# Antibody variants against a YkuS family protein

Target, a YkuS family protein from Bacillota: MERRIAVEEGLSPIREYLQQKGYKVVDMKSVAQADAAVISGGDKNFMNMQDAMTDAPVISAQGLTPEDVLKQLESKWLH

Starting Fv, its heavy (H:) and light (L:) chains each numbered sequentially: VH: QVQLVQSGAEVKKPGSSVKVSCKASGGNFENSLFSWVRQAPGQGLEYLGWIFTKYDATKYNEKFKGRVTITADKSTSTAYMELSSLRSEDTAVYYCARTIYDESEGGKPHDYWGQGTMVTVSS VL: DVVMTQSPLSLPVTLGQPASISCRSSQSLLNSRGNTHLYWFQQRPGQSPRRLIYKVSNRASGVPDRFSGSGSGTDFTLKISRVEAEDVGVYYCMQEVQMPYTFGQGTKLEIK

Predicted structure:
């Protein structure tokens, strides 16, 4: 099953890593229709409103490697 | 001070379109969630959709599929709602609303509402 | 769609007395992150709506402590401990669990 991941602009290493792993990476414009979102972090306004924008997992990439991001996504998707 | 000022009342014929503006002052327009809600005369509230301006992300009430478009213009700090193929049952007051979270202390929401825009659709 | 049902629809109250408004949803308002997205709004005569309560029981900024919300699952209540003249208006419950977000029919609070 191909999952769509919305990735914030400016996270090129994460975007590239997820594409190499076979995920469909989409723009944050599509966050309401994505299976997950990855943001740069530090935006508390988005985090406070995430329930309104998506039911899917939201990961803050601040301080994480691309591999760390995928591990967190896979963990949240299994539940 | 945060304020939302909407465009003036409109009278429209069935089948036409209307575009309501919502000019925001104060706060960070580029990182805000704007909602559109309408209220038919003497009736309750009906949710139309939202836009999150940072990403231009939107979500719509499926009842209005294809008829509602919500946009934002960061250069003028203005949100818009356009409703096409107007019908008499679209007669309502249209409100924009904005939620801002206080980043300093736990993210408590502050809601701001425009004054409303009356749209009358009559043949 | 999630149906939100309020009672009563008309609520005449004597100044200084308590008021209670019930809201029932057609399905649980608990989302996948463990939050219950039930909100209360007030619309004073001739004014735009304003949020009173977010996530069942939390008062929005600037809302007096005489307003309180409670409930869980599908059954929710807004209480006003002592009604004041400025509380006249229509009260709506609202769910934000799934689009379309939906409101109750409204409860018109009047001073008798």
């Amino acid at each position: 099953m191909e999952r769509r991941i919305a990735v914030e602009e400016g996270l090129s290493p994460i975007r590239e890593y997820l594409q190499q792993k076979g995920y469909k990476v989409v723009d944050m414009k599509s966050v309401a229709q994505a299976d997950a979102a990855v943001i740069s972090g530090g935006d508390k306004n988005f985090m406070n409103m995430q329930d309104a924008m998506t039911d899917a997992p939201v990961i803050s990439a601040q301080g994480l490697t691309p591999e760390d991001v995928l591990k967190q996504l896979e963990s949240k998707w299994l539940h | 001070q945060v304020q939302l000022v909407q465009s003036g009342a409109e009278v429209k014929k069935p089948g036409s379109s209307v575009k309501v503006s919502c000019k925001a002052s104060g706060g960070n327009f580029e990182n805000s969630l704007f909602s559109w809600v309408r209220q038919a005369p003497g009736q309750g509230l009906e949710y139309l959709g939202w836009i999150f301006t940072k990403y231009d992300a939107t979500k719509y009430n499926e009842k209005f599929k294809g008829r509602v478009t919500i946009t934002a213009d960061k250069s003028t700090s203005t949100a818009y709602m356009e409703l096409s193929s107007l019908r008499s049952e679209d007669t309502a007051v249209y409100y924009c609303a904005r939620t801002i979270y206080d980043e300093s202390e736990g993210g408590k929401p502050h809601d701001y509402w425009g004054q409303g825009t009356m749209v009358t659709v009559s043949s | 769609d999630v149906v939100m049902t309020q009672s009563p629809l008309s609520l005449p109250v004597t100044l200084g007395q308590p008021a209670s408004i019930s809201c029932r949803s057609s399905q649980s308002l608990l989302n996948s992150r463990g939050n219950t997205h039930l909100y209360w709004f007030q619309q004073r005569p001739g004014q735009s709506p304003r949020r009173l309560i977010y996530k069942v029981s939390n008062r929005a900024s600037g809302v007096p402590d005489r307003f309180s919300g409670s409930g869980s699952g599908t059954d929710f209540t807004l209480k006003i401990s002592r009604v004041e003249a400025e509380d006249v208006g229509v009260y709506y419950c609202m769910q934000e669990v799934q689009m379309p977000y939906t409101f109750g029919q409204g409860t018109k609070l009047e001073i008798k």

All structures, and all verdicts on whether binding rose, fell or held, were computed rather than measured.

## 1. H:Asn31

Mutating H:asparagine 31 to glycine was expected to leave affinity unchanged. In CDR-H1, the asparagine had hydrogen-bonded to target Asp43 and, through its backbone, to target Asn45, whereas glycine only grazed target Asn45 and Met49. Those bonds apparently contributed little overall. The starting design remained the parent sequence.

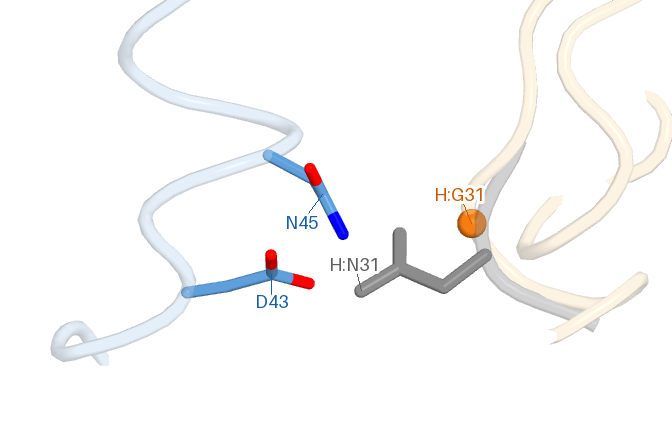
H:asparagine 31 (old, gray) to glycine (new, orange), with target Asp43 and Asn45 in blue. Here and below, any dashes link polar atoms that lie close in one sampled model; some don't hold up in repeat predictions, and the text doesn't count them.

## 2. H:Asp56

Changing H:aspartate 56 to glutamate made no appreciable difference to predicted affinity and was not kept. Either acid at this CDR-H2 position merely brushed target Lys29, so the extra methylene bought no salt bridge.

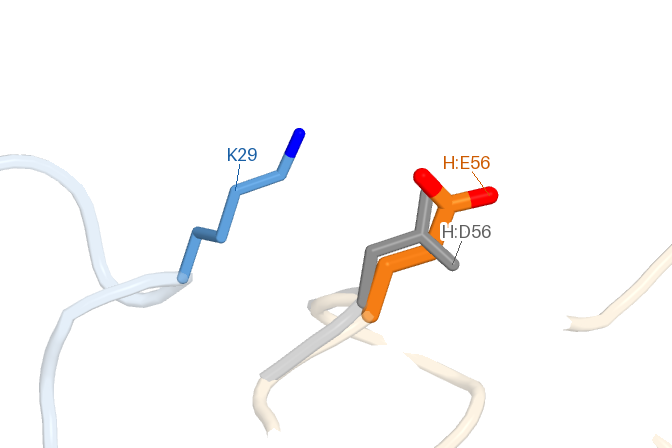
H:aspartate 56 to glutamate, beside target Lys29.

## 3. H:Tyr55

The mutation of H:tyrosine 55 to aspartate was expected to reduce affinity sharply and was rejected. This CDR-H2 tyrosine had hydrogen-bonded to target Glu8 and rested against Glu8, Met28 and Phe46. The mutant could not be placed reliably, but losing the ring and putting a negative charge near Glu8 were both plausible causes.

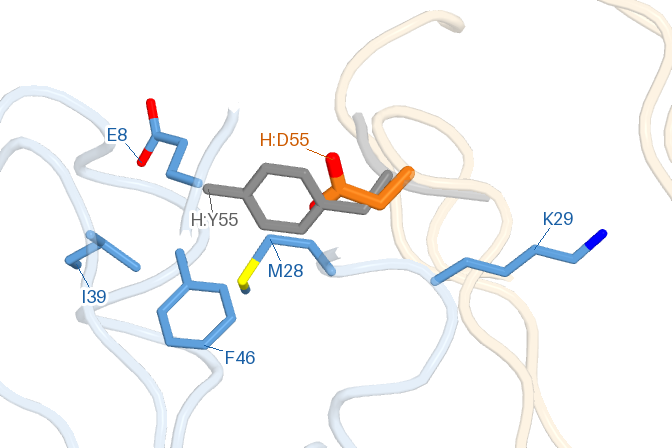
H:tyrosine 55 to aspartate, with target Glu8, Met28, Lys29, Ile39 and Phe46.

## 4. H:Asp111

With H:aspartate 111 changed to glutamate, predicted affinity held level. Neither residue at this CDR-H3 position engaged the target consistently, and the parent sequence stood.

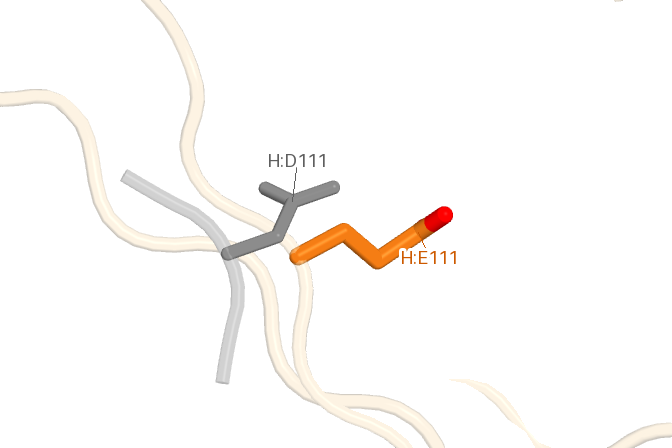
H:aspartate 111 to glutamate, with no target residue near enough to draw.

## 5. H:Tyr101 and L:Tyr101

Together, H:tyrosine 101 to serine and L:tyrosine 101 to methionine were expected to enhance affinity, and this mutant became the parent sequence. In CDR-H3, the tyrosine had lain against target Asn48 and Met49; serine instead hydrogen-bonded to Asn48 and, through its backbone, to Asn45. In CDR-L3, methionine traded a hydrogen bond to the backbone of target Ala52 for packing against that residue.

Nearby, H:Thr99 met target Met49, H:Glu103 bonded to Asn48 and L:Glu96 reached Ala52, while H:Trp50 lost its bond to Ala52 and H:Phe52 its contact with Met49. A small polar residue may have suited these helical asparagines, but neither mutation was tested alone.

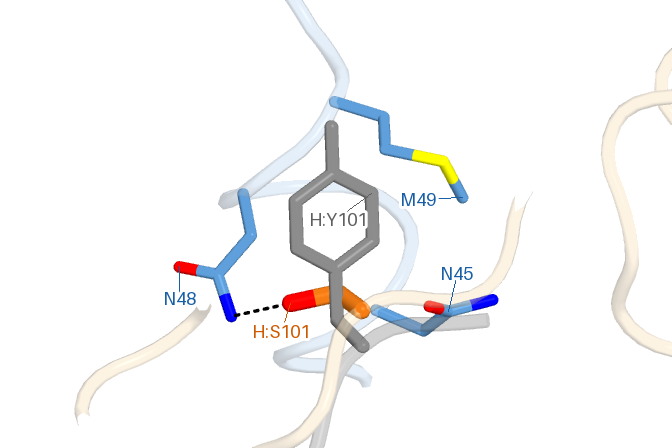
H:tyrosine 101 to serine, with target Asn45, Asn48 and Met49.

## 6. H:Ala57 and L:Glu96

Pairing H:alanine 57 to leucine with L:glutamate 96 to alanine was expected to reduce affinity greatly, so both were dropped. The CDR-H2 leucine kept contact with target Lys29 and added Val31 and Met53, but the CDR-L3 alanine let go of target Ala52. H:Leu33 and H:Trp50 lost packing against target Met53 and Ala32, respectively, and H:Asn31 lost its bond to Asp43. Leucine may have crowded its neighbours, although the two effects could not be separated.

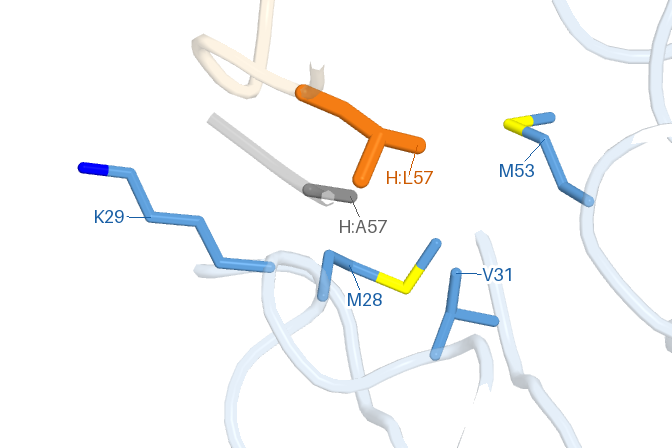
H:alanine 57 to leucine, with target Met28, Lys29, Val31 and Met53.

## 7. H:Gly107

Mutating H:glycine 107 to glutamine was expected to preserve affinity. The new CDR-H3 side chain settled against target Asn48, which glycine had only skimmed, but H:Glu103 lost its bond to Asn48 and H:Ser101 its packing against Asn45. Gain and loss perhaps cancelled, and the mutation was not retained.

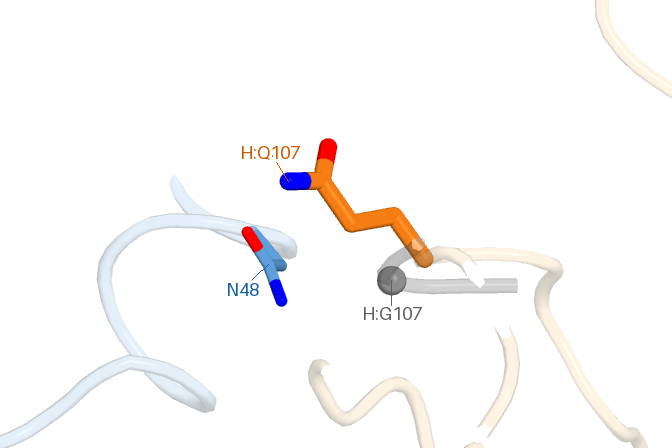
H:glycine 107 to glutamine, beside target Asn48.

## 8. L:His37

The change of L:histidine 37 to leucine was expected to enhance affinity and entered the parent sequence. The CDR-L1 histidine had both touched and hydrogen-bonded to target Asp51. Leucine kept only the packing, while L:Lys55 of CDR-L2 gained a salt bridge to the same aspartate. A charged partner probably served this carboxylate better than the histidine had.

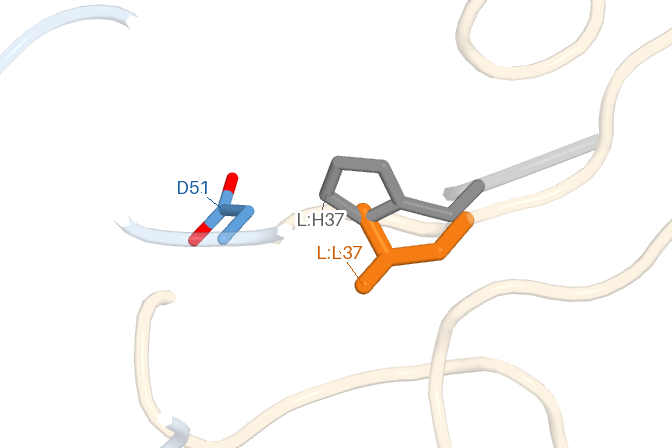
L:histidine 37 to leucine, beside target Asp51.

## 9. H:Thr53

Changing H:threonine 53 to proline left predicted affinity where it was. Neither residue made lasting contact with the target, and CDR-H2 seemed to tolerate proline's restricted backbone. The parent sequence was kept.

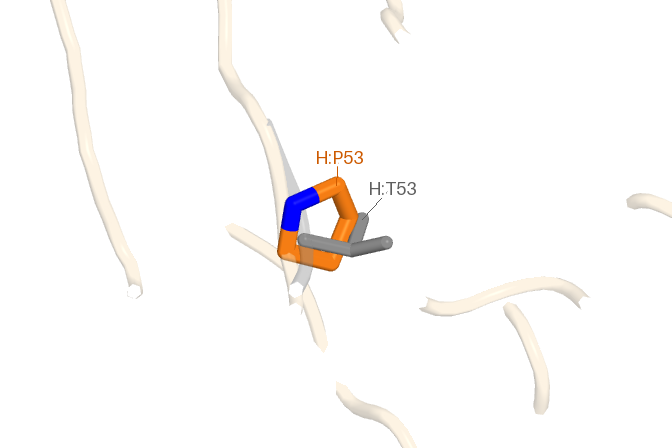
H:threonine 53 to proline, with no target residue near enough to draw.

## 10. H:Asn31

In the current parent sequence, H:asparagine 31 to glycine was expected to be neutral and was not adopted. The hydrogen bonds to target Asp43 and Asn45 disappeared again. H:Phe52 gained contact with Asn45, while H:Ser101 lost its backbone bond there and replaced H:Leu33 against target Met49, suggesting that neighbours could compensate.

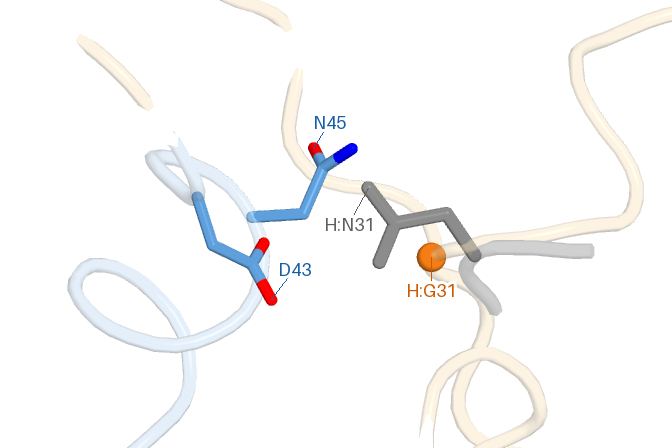
H:asparagine 31 to glycine, with target Asp43 and Asn45.

## 11. H:Asp111

Taking H:aspartate 111 to tyrosine had no clear effect on expected affinity. The ring, like the acid, found no stable partner on the target, and H:Lys54 lost packing against target Asp43 at no evident cost. The parent sequence stayed.

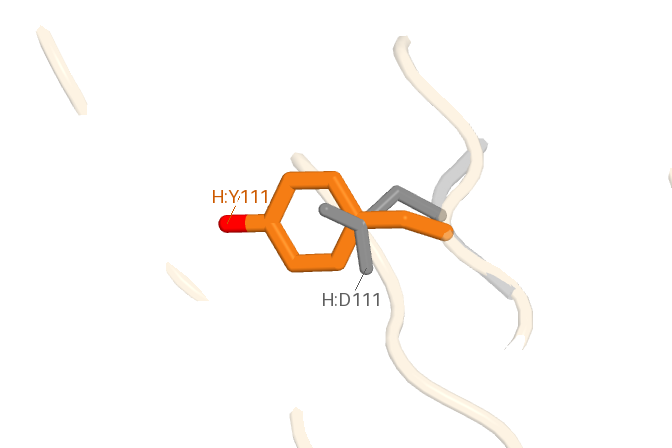
H:aspartate 111 to tyrosine, with no target residue near enough to draw.

## 12. H:Asn31, H:Phe52 and L:Glu96

A mutant combining H:asparagine 31 to glycine, H:phenylalanine 52 to tyrosine and L:glutamate 96 to glycine was expected to match the parent sequence in affinity and was set aside. In CDR-H2, phenylalanine had touched target Phe46, Met49 and Met53. Tyrosine gave up Met49 but hydrogen-bonded to Asp43 and the Phe46 backbone, and H:Tyr55 also bonded to Asp43. The glycines surrendered the bonds of H:Asn31 and the packing against target Ala52, possibly offsetting those gains.

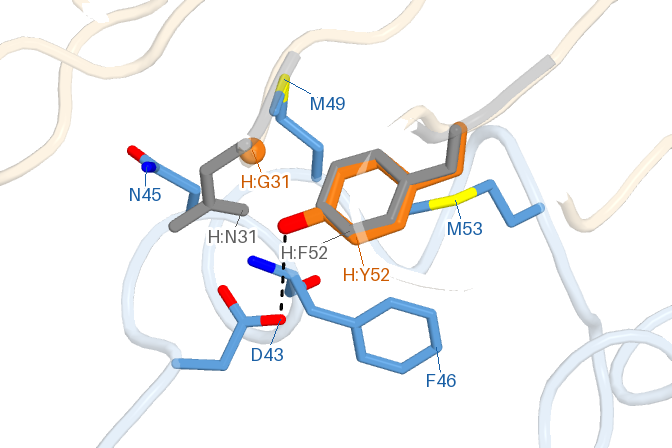
H:phenylalanine 52 to tyrosine and H:asparagine 31 to glycine, with target Asp43, Asn45, Phe46, Met49 and Met53.

## 13. H:Asn31, H:Phe52 and L:Glu96

With H:asparagine 31 to glycine, H:phenylalanine 52 to tyrosine and L:glutamate 96 to methionine, predicted affinity again held steady, and nothing was carried forward. The mutated heavy-chain residues behaved as before, though H:Glu103 lost its bond to target Asn48. Methionine preserved contact with target Ala52 to no clear advantage over glycine, suggesting that this contact mattered little here.

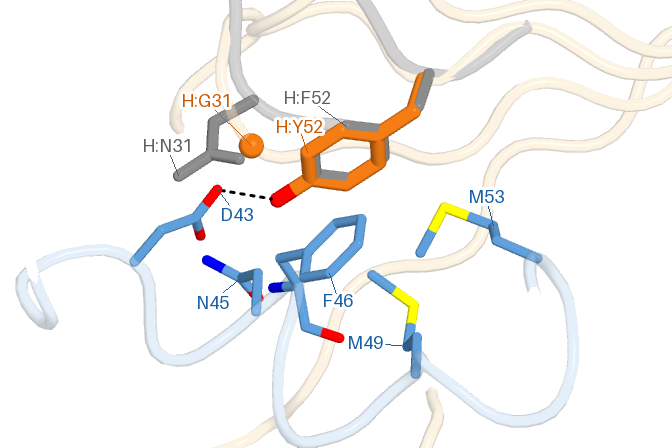
H:phenylalanine 52 to tyrosine and H:asparagine 31 to glycine, near target Asp43, Asn45 and Phe46.

## 14. H:Phe52 and L:Glu96

The pair H:phenylalanine 52 to tyrosine and L:glutamate 96 to methionine was expected to maintain affinity and was not kept. Tyrosine again bonded to target Asp43 and the Phe46 backbone, methionine lay against Ala52, and H:Ser101 lost its backbone bond to Asn45. With H:Asn31 present this time, it seemed unlikely that its removal had masked a benefit.

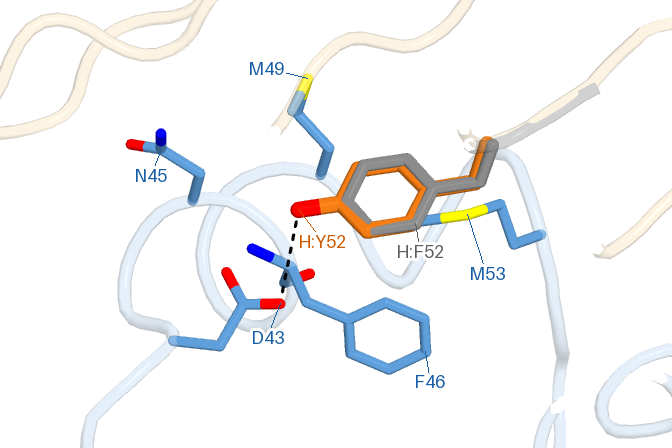
H:phenylalanine 52 to tyrosine, with target Asp43, Phe46, Met49 and Met53.

## 15. H:Ser32, H:Tyr55 and H:Gly107

Combining H:serine 32 to threonine, H:tyrosine 55 to valine and H:glycine 107 to alanine was expected to reduce affinity, and the mutant was discarded. Valine still reached target Met28 but no longer Glu8 or Phe46, while the other two positions remained marginal contacts. Hydrogen bonds from H:Glu103 to target Asn48 and L:Arg33 to Gln50 also went. Given mutant 3, the missing tyrosine was the likeliest cause, though it was not isolated here.

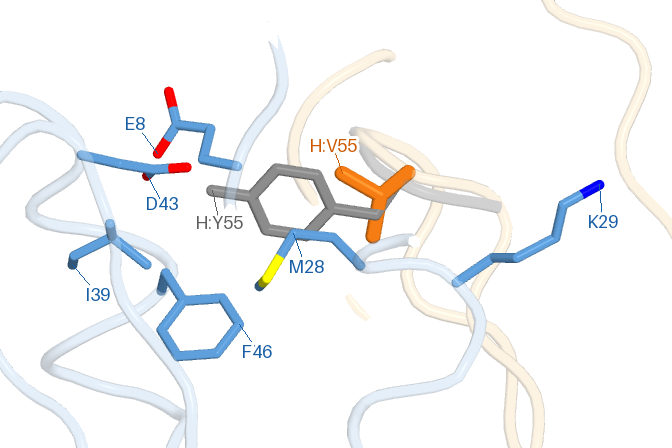
H:tyrosine 55 to valine, with target Glu8, Met28 and Phe46.

## 16. H:Asn31, H:Thr53 and H:Asp111

Together, H:asparagine 31 to glycine, H:threonine 53 to proline and H:aspartate 111 to tyrosine were expected to enhance affinity, giving a new parent sequence, although each had been neutral alone. Glycine shed the bonds to target Asp43 and Asn45, and neither proline nor tyrosine steadily engaged the target.

H:Asp56 gained a salt bridge to target Lys29 and H:Phe52 met Asn45, while H:Leu33 left Met49, L:Met101 left Ala52 and H:Ser101 lost its backbone bond to Asn45. A subtle shift of CDR-H2 was conceivable, but the contacts did not clearly explain the gain.

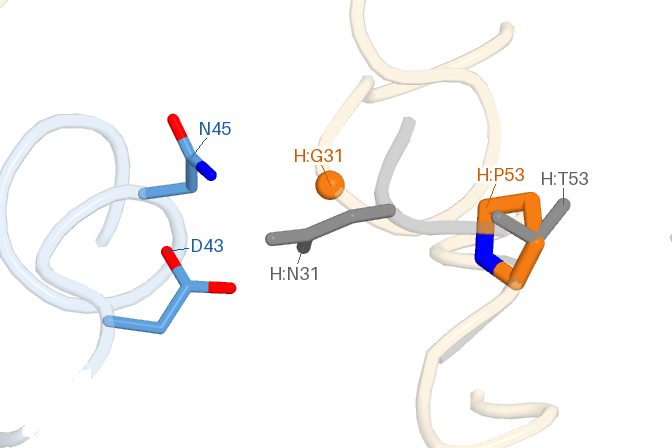
H:asparagine 31 to glycine and H:threonine 53 to proline, with target Asp43 and Asn45.

## 17. H:Tyr55, L:Asn35 and L:Leu37

The mutant carrying H:tyrosine 55 to histidine, L:asparagine 35 to aspartate and L:leucine 37 to phenylalanine was expected to reduce affinity severely and was rejected. Histidine retained the tyrosine's packing but bonded to target Asp43 instead of Glu8, and phenylalanine, like leucine, touched target Asp51.

The new CDR-L1 aspartate replaced a hydrogen bond to Asp51 with a nearby like charge. L:Asn31 lost its bond to Asp51 too, as did H:Glu103 to Asn48, and the H:Asp56 salt bridge broke. Repulsion was a reasonable suspect, but any of the mutations could have contributed.

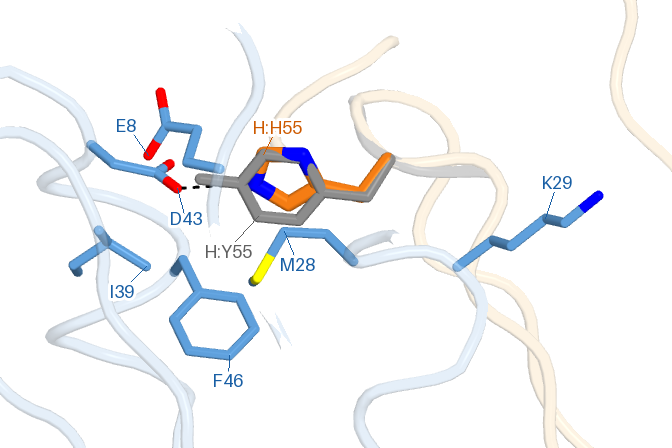
H:tyrosine 55 to histidine, with target Glu8, Met28, Asp43 and Phe46.

## 18. H:Ile100

Mutating H:isoleucine 100 to glutamate was expected to leave affinity much the same and was not adopted. Both CDR-H3 side chains only grazed target Met49, which probably explained the tolerance of a charge.

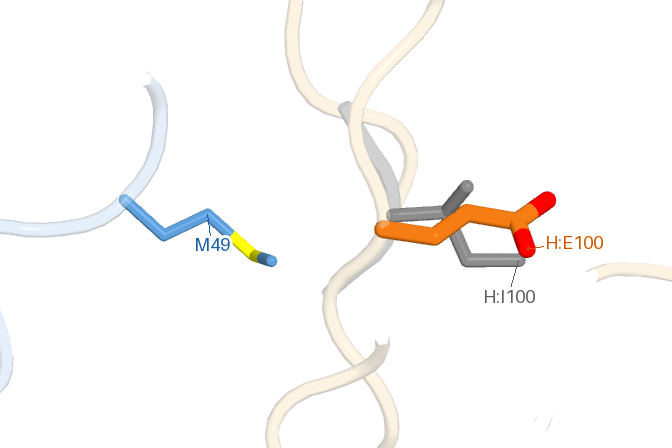
H:isoleucine 100 to glutamate, beside target Met49.

## The final design and what the predictions favored

Mutant 16 was the best overall, with predicted affinity far above that of the start. It carried H:Gly31, H:Pro53, H:Ser101, H:Tyr111, L:Leu37 and L:Met101.

Final sequence: VH: QVQLVQSGAEVKKPGSSVKVSCKASGGNFEGSLFSWVRQAPGQGLEYLGWIFPKYDATKYNEKFKGRVTITADKSTSTAYMELSSLRSEDTAVYYCARTISDESEGGKPHYYWGQGTMVTVSS VL: DVVMTQSPLSLPVTLGQPASISCRSSQSLLNSRGNTLLYWFQQRPGQSPRRLIYKVSNRASGVPDRFSGSGSGTDFTLKISRVEAEDVGVYYCMQEVQMPMTFGQGTKLEIK

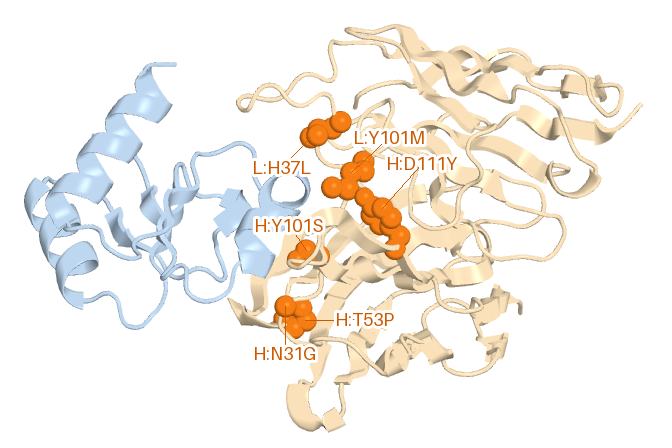
The final complex, with the target pale blue, the binder pale orange and side chains that differ from the start as orange spheres.

The predictions favored an aromatic CDR-H2, with H:Tyr55 against target Glu8, Met28 and Phe46, and H:Trp50 and H:Phe52 covering Met53; tyrosine was tolerated at H:52. Around target Asp51 they favored hydrogen-bond donors and positive charges, supplied by L:Asn31, L:Asn35, L:Arg33 and L:Lys55, with leucine alongside at L:37.

A small polar H:Ser101 beside target Asn45 and Asn48 was favored in company with L:Met101, and H:Gly31, H:Pro53 and H:Tyr111 helped as a set but not singly. The clearest thing to avoid was replacing H:Tyr55. Evidence from combined mutations also argued against an acid at L:35, and against extra bulk at H:57 together with a shortened side chain at L:96.